# Mutating a nanobody against glutaredoxin

The target is glutaredoxin from Candidatus Marinimicrobia: MKEGLKREQNTKIDVKLFVTNLCPQCVIAIDRIDRIARNNKQIDVEIVNVSNGSAGAQQFEKLTDTPYFLIQEKYVVPGTSSENYILNALKTAGAIV

The starting nanobody, numbered sequentially along its chain, is: QVQLVESGGGSVQAGGSLRLSCAASGSISSYPMMGWYRQAPGKQRELVAAIARNGNTLYADFVKGRFTISRDNAKNTVYLQMNSLKPEDTAVYYCKAYRWPSSSGDSLEQYWGQGTQVTVSS

This is the structural model for those sequences.
Amino acid sequence: MKEGLKREQNTKIDVKLFVTNLCPQCVIAIDRIDRIARNNKQIDVEIVNVSNGSAGAQQFEKLTDTPYFLIQEKYVVPGTSSENYILNALKTAGAIV
Amino acid sequence: QVQLVESGGGSVQAGGSLRLSCAASGSISSYPMMGWYRQAPGKQRELVAAIARNGNTLYADFVKGRFTISRDNAKNTVYLQMNSLKPEDTAVYYCKAYRWPSSSGDSLEQYWGQGTQVTVSS
């Protein structure tokens, strides 16, 4: 991948939200990232289910307790973080908002 | 695709009670999470309560023990029992269902009901 944030492909911020089944707190994380993504079109959000037996559990090592965000495959943010905290993390990762 | 139909809204005086129902087309056992949201005029839609398939619950701080979410799988229905209602509880209440992705290529499924009005007068 070429360096430089000005390429079209590099203007998108990859956000994965890791969830498990039967997780009420995951609802909060989903609501917050949905609101942020509506206001910030450069964010690509993928929900990854890491419950036992899921495809996500086979594909990804669980890094911490769900829910959590993985931003740009590097920055881990608790999914119960405030909306402002999540926004600040996204700003740091890719100068968005 | 599931359809959700809320009922049980109406007008009530402060201190009163209402029970909202959310009937689903299809088995609610297939949805890991169900929830109730509300939206007052000029405000963002906000979570009121959520319930997992196994019965685990979460309530917004403003609920303060006044509301109870429950589910009845045999009736394919999720309930919100609202007690000690206050005028600030006036809003349209929406039922929501979630199904997390389970396989590569699946998307998060989120389904909303059309809403039911709750009006609490002083």
């Amino acid at each position: 991948m070429k360096e430089g944030l000005k390429r079209e492909q590099n203007t998108k911020i990859d956000v994965k939200l890791f969830v498990t089944n039967l997780c009420p707190q995951c609802v909060i994380a989903i609501d917050r990232i949905d609101r942020i993504a509506r206001n910030n079109k450069q964010i690509d959000v993928e929900i990854v289910n890491v419950s036992n037996g899921s495809a996500g559990a086979q594909q990804f090592e669980k890094l911490t307790d769900t829910p959590y965000f993985l931003i740009q495959e590097k920055y881990v943010v608790p999914g119960t973080s405030s909306e402002n905290y999540i926004l600040n993390a996204l700003k740091t990762a890719g100068a968005i908002v | 695709q599931v359809q959700l139909v809320e009922s049980g809204g109406g007008s009530v005086q402060a201190g009163g009670s209402l029970r909202l129902s959310c009937a689903a087309s299809g088995s609610i056992s297939s949805y890991p999470m169900m929830g109730w949201y509300r939206q007052a005029p000029g405000k963002q839609r906000e979570l009121v309560a959520a319930i997992a398939r196994n019965g685990n619950t979460l309530y917004a701080d403003f609920v303060k023990g006044r509301f109870t979410i429950s589910r009845d799988n045999a009736k394919n229905t999720v309930y919100l029992q609202m007690n000690s209602l206050k005028p600030e509880d006036t809003a349209v209440y929406y039922c929501k269902a979630y199904r997390w992705p389970s396989s590569s290529g699946d998307s998060l499924e989120q389904y909303w009901g059309q809403g039911t009005q709750v009006t609490v007068s002083s």

None of these binders has been made or tested; their structures and binding effects are all predictions.

## L58→V/Y98→D/S102→L

The starting nanobody is the first working design. Its L58 (CDR2) touches target P24 and I28, while in CDR3, Y98 meets target V27 and S102 forms a backbone hydrogen bond with target A55. How does replacing all three fare?

Result: The mutant ranks far lower and cannot be placed reliably on the target. A charge beside nonpolar V27 may be costly, though no mutation is isolated.

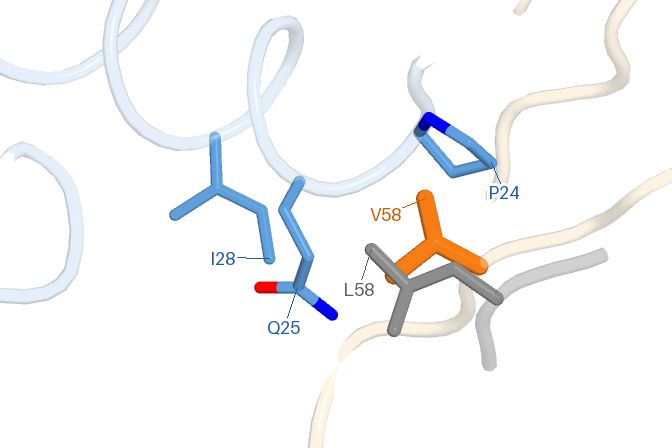
L58→V near target P24, Q25 and I28, with the old side chain gray, the new one orange and target residues blue. Each close-up shows one of several predicted models, with close polar atoms joined by dashes; the text follows the consensus of the predictions, so the two can differ.

## A52→S/S102→G/L108→P

A52 in CDR2 rests against target L22. In CDR3, S102 bonds to target A55, and L108 covers target I30 and I47. What do serine, glycine and proline do here?

Result: Predicted affinity is much lower, and the binding mode is uncertain. Glycine and proline could both reshape CDR3, but their separate effects are unknown.

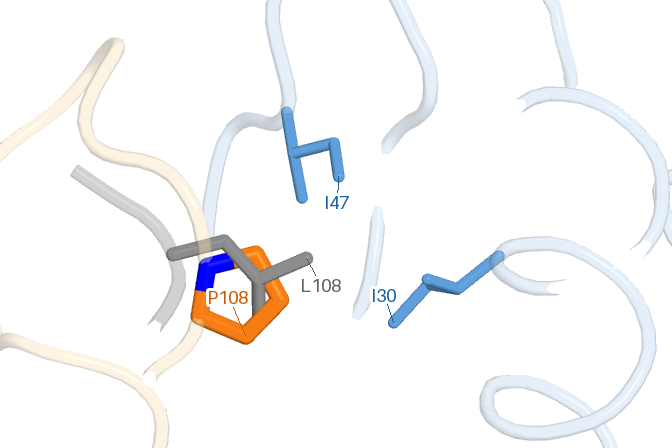
L108→P beside target I30 and I47.

## M33→A

M33 in CDR1 lies across target L22, C23, P24 and V27. How does a lone methyl group compare?

Result: This mutant ranks far worse, with no dependable placement. Alanine is probably too short to fill the space against this largely nonpolar patch.

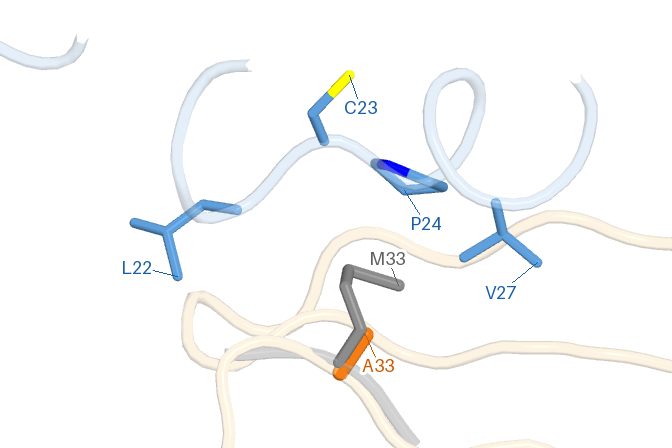
M33→A overlaid on the working design's pose, with target L22, C23, P24 and V27.

## L58→F/Y98→R

L58 contacts target P24 and I28, and Y98 contacts target V27. What happens when one gains a ring and the other trades its ring for a charge?

Result: The pair is expected to hurt greatly, and no clear complex emerges. Arginine may suit V27 poorly, or phenylalanine may crowd the helix.

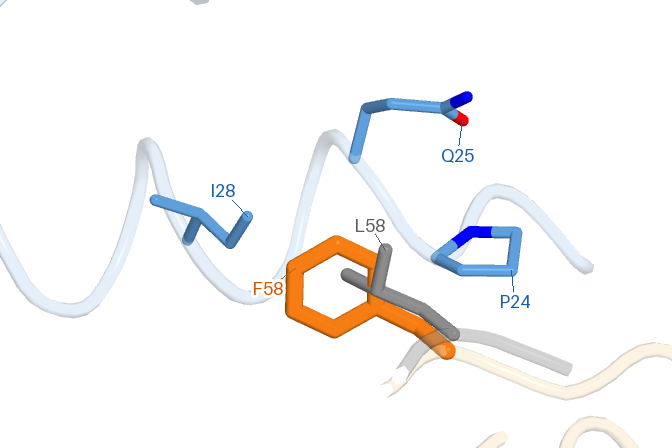
L58→F beside target P24, Q25 and I28.

## Y98→P

Y98 leans on V27 in the target's helix. What does proline alone do?

Result: The mutant ranks lower, and its position on the target is doubtful. Proline removes the aromatic surface and may also distort the base of CDR3.

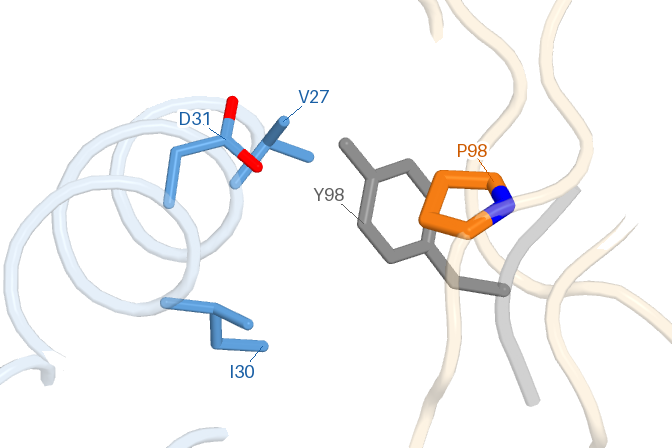
Y98→P near target V27, I30 and D31.

## T57→S/W100→K/L108→M

T57 in CDR2 only grazes target P24, and L108 meets target I30 and I47. W100 in CDR3 spans target V19, T20, N21, C26, I30 and N49, hydrogen-bonding to the T20 backbone. How does this trio fare?

Result: It is expected to be a much weaker binder and finds no convincing fit. Losing tryptophan's broad face is a plausible cause, though the other mutations may contribute.

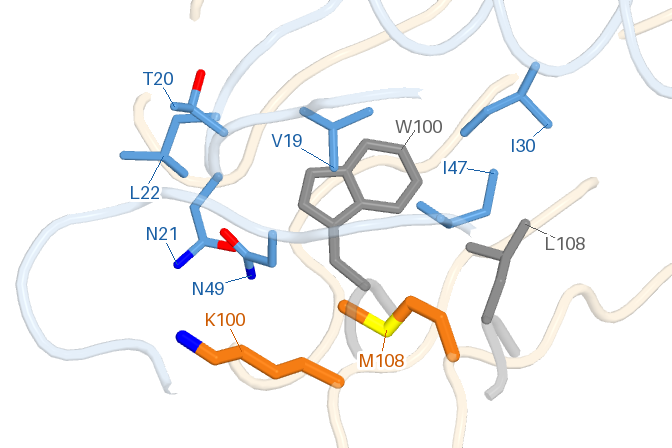
W100→K/L108→M overlaid on the working design's pose, with target V19, T20, N21, L22, I30, I47 and N49.

## W100→S/P101→L

Next to W100 and its wide patch around target T20, P101 touches target I47 and hydrogen-bonds through its backbone to target N49. What follows from changing both?

Result: The mutant ranks far lower, without a trustworthy model of the complex. Serine offers little surface, and replacing proline may loosen the loop.

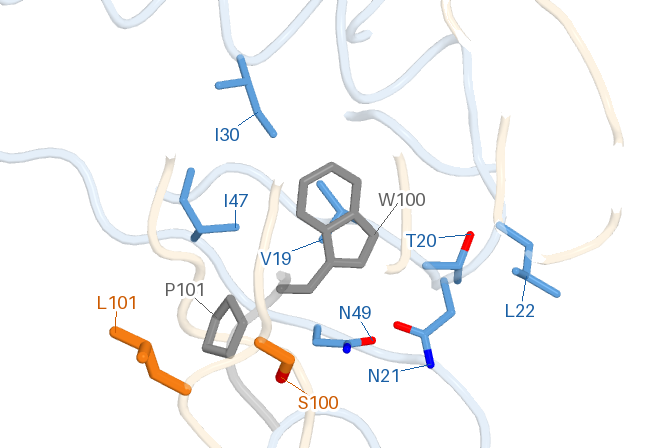
W100→S/P101→L overlaid on the working design's pose, with target V19, T20, N21, L22, I30, I47 and N49.

## Y98→A

Y98 presents its ring to target V27. What is the effect of trimming it to alanine?

Result: Predicted affinity is lower. A98 keeps no consistent hold on the target, and binder L108 loses target I47. The ring probably both covers V27 and supports CDR3, consistent with every Y98 mutant ranking lower.

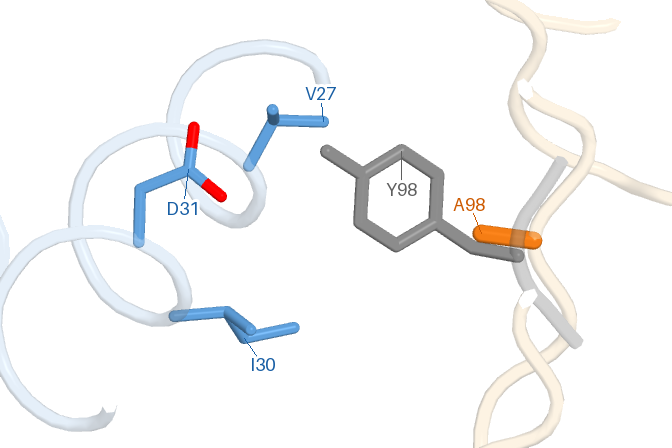
Y98→A near target V27, I30 and D31.

## M33→Y

M33 touches target L22, C23, P24 and V27. How does an aromatic ring with a hydroxyl compare?

Result: The mutant ranks higher and becomes the working design. The nanobody shifts, and Y33 hydrogen-bonds to the target's T20 backbone while contacting T20, N21, C23, C26, V27 and I30. Binder A50 gains target V27, whereas W100 gives up its T20 bond and its contacts with N21 and C26. Tyrosine seems to take over part of tryptophan's role, filling space that alanine could not.

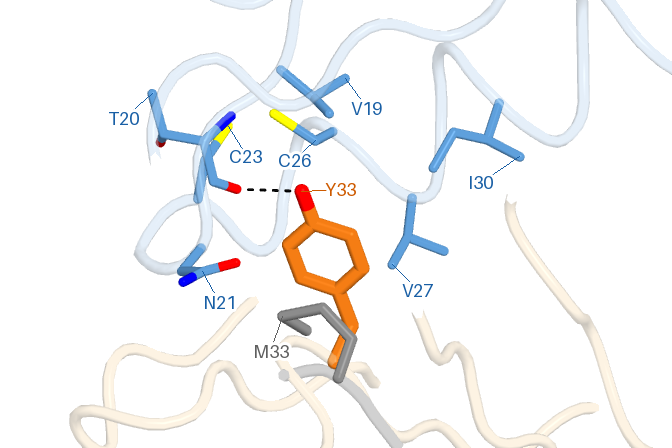
M33→Y among target V19, T20, N21, C23, C26, V27 and I30.

## N54→T/L58→R

In CDR2, N54 touches target L22, and L58 now meets target P24, Q25 and I28. What do threonine and arginine bring?

Result: The mutant ranks far worse. T54 keeps L22, and R58 keeps P24 and I28 but loses Q25. Binder D106 also comes near target E46. Repulsion between these acids, or arginine's charge on a nonpolar surface, may explain the drop.

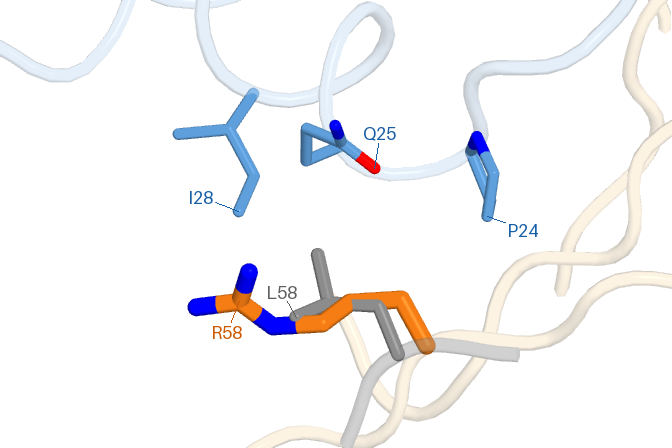
L58→R beside target P24, Q25 and I28.

## N54→S

N54 sits against L22 in a target loop. Does a shorter polar side chain change things?

Result: The mutation is expected to hurt. S54 still touches L22 and even adds a hydrogen bond to its backbone, so the contacts do not explain the outcome.

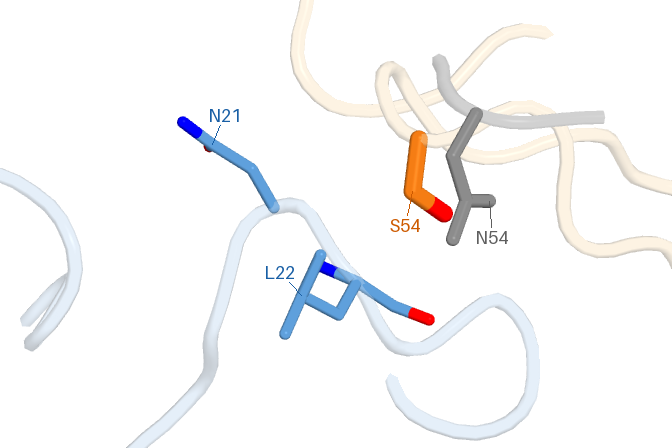
N54→S near target N21 and L22.

## P32→M/L58→F/D106→I

P32 in CDR1 contacts target N21, L58 contacts target P24, Q25 and I28, and D106 in CDR3 has no regular partner. How do three hydrophobic replacements fare?

Result: The mutant ranks lower. M32 and F58 keep those contacts, I106 reaches target E46, and binder S103 gains a backbone bond with target A55. However, Y33 loses its packing against target T20, and target D31 loses both a hydrogen bond from framework Y37 and a salt bridge from K96 in CDR3. These losses may outweigh the gains.

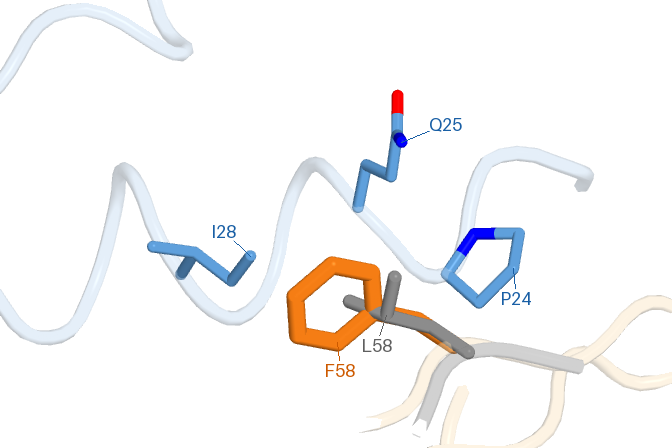
L58→F beside target P24, Q25 and I28.

## P32→K/N54→K/L108→P

P32 meets target N21, N54 meets target L22, and L108 lies over target I30 and I47. What comes of two lysines and a proline?

Result: Predicted affinity is far lower, with no settled binding mode. Both mutants carrying P108 fare this way, suggesting that it disrupts a useful hydrophobic contact, but it never appears alone.

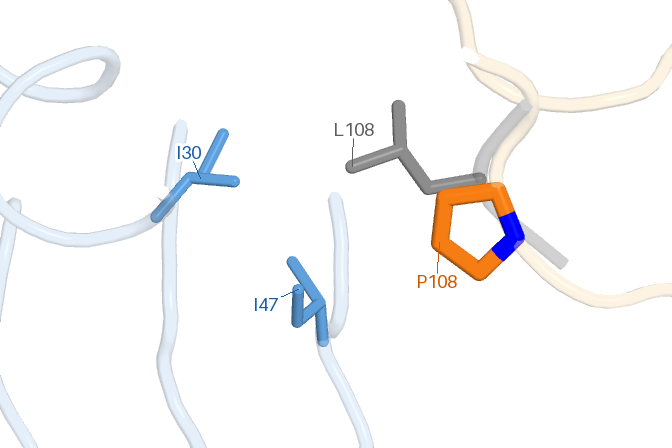
L108→P overlaid on the working design's pose, with target I30 and I47.

## A50→G/T57→N

In CDR2, A50 touches target V27, and T57 just brushes target P24. How does this pair compare?

Result: It ranks far worse, and its docking is uncertain. Glycine removes the methyl group facing V27 and may loosen the backbone, although N57 could also be responsible.

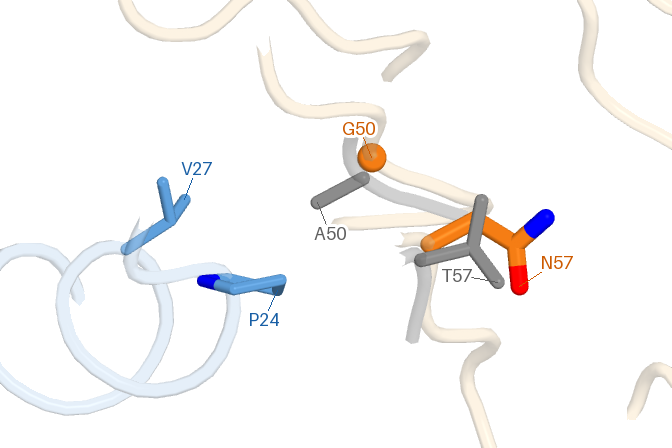
A50→G/T57→N near target P24 and V27.

## L58→A/S104→N

L58 lies along target P24, Q25 and I28, while S104 in CDR3 makes no lasting contact. What do alanine and asparagine do?

Result: The mutant is expected to be a stronger binder and becomes the working design. A58 touches only P24, and N104 remains unengaged. Framework L47 gains target I28, though K96 loses its salt bridge with target D31. A small residue at 58 may let the helix settle against the framework, but a role for N104 cannot be excluded.

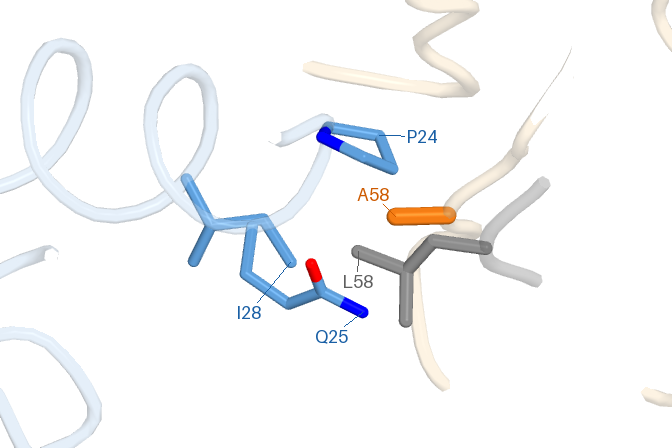
L58→A beside target P24, Q25 and I28.

## A50→L

A50 points its methyl group at target V27. What does a larger hydrophobic side chain do?

Result: The mutant ranks far lower and has no credible placement. Leucine probably overfills the gap. Together with the glycine mutant, this suggests a space sized for alanine.

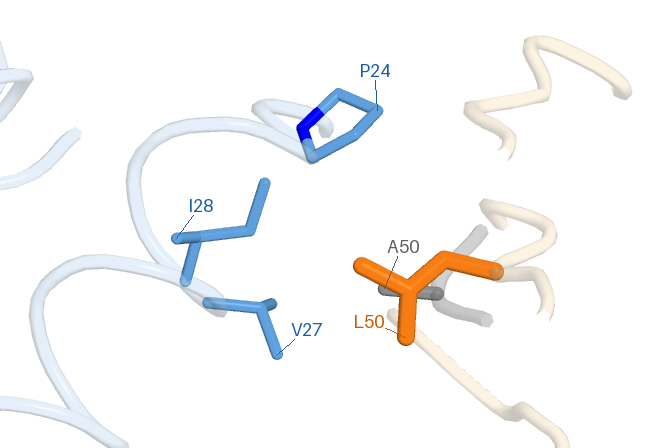
A50→L near target P24, V27 and I28.

## P32→D/S103→P/Q110→R

P32 touches target N21. In CDR3, S103 has no stable partner, and Q110 hydrogen-bonds to target D34. How do an acid, a proline and a base fare together?

Result: The mutant ranks better and becomes the working design. D32 hydrogen-bonds to N21, P103 makes a backbone bond with target A55, and R110 forms a salt bridge with D34. Binder R53 gains a backbone bond with N21, A52 reaches target C23, and A58 reaches target Q25. Meanwhile Y33 loses target C23, Y98 loses target I30, and W100 loses a hydrogen bond to N21. Better polar pairing plausibly explains the gain, but no single mutation can be credited.

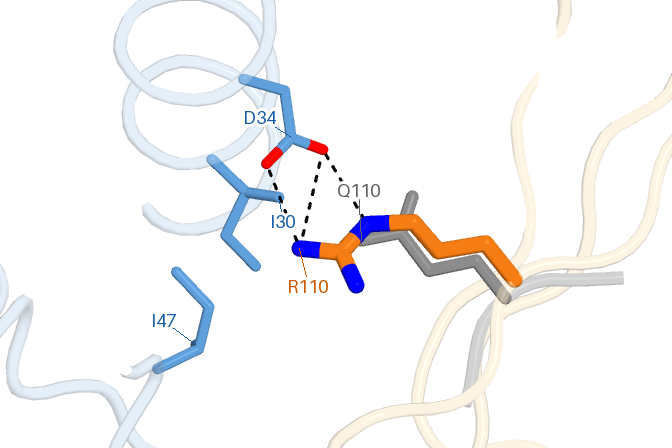
Q110→R near target I30, D34 and I47.

## What this target wants

The best design overall carries P32→D/M33→Y/L58→A/S103→P/S104→N/Q110→R. It ranks far higher than the start, with a confidently predicted interface.

Its sequence is: QVQLVESGGGSVQAGGSLRLSCAASGSISSYDYMGWYRQAPGKQRELVAAIARNGNTAYADFVKGRFTISRDNAKNTVYLQMNSLKPEDTAVYYCKAYRWPSPNGDSLERYWGQGTQVTVSS

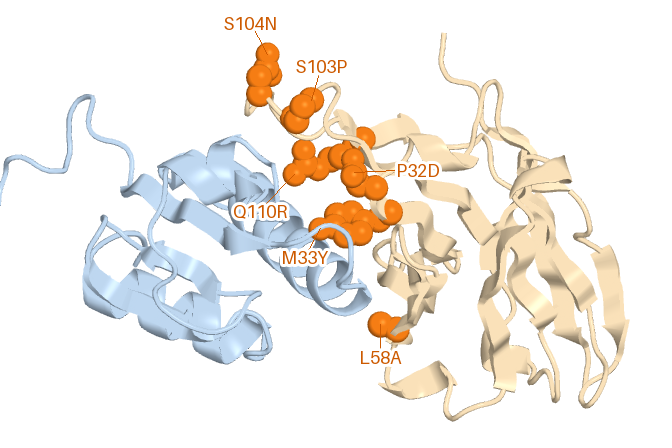
The final complex, with the target pale blue, the binder pale orange and side chains that differ from the start as orange spheres.

The predictions favor aromatic cover for the target's nonpolar surface. Binder Y33 reaches C26, V27 and I30 while bonding to the T20 backbone, and Y98 adds cover for V27. Binder W100 against target V19, I47 and N49, and L108 against I30, also appear worth keeping, though neither is mutated alone.

Facing the target's P24 to I28 stretch, the predictions favor alanine at binder position 50 and, less certainly, at 58, with framework L47 close to the helix. Around this core, the best design pairs binder D32 with target N21, Y37 with D31 and R110 with D34, and it keeps N54 beside L22.

Avoid shrinking binder positions 33 or 98, enlarging 50, or swapping N54 for serine. Evidence from combined mutations also argues against charge at 58, 98 or 100, and against proline at 108.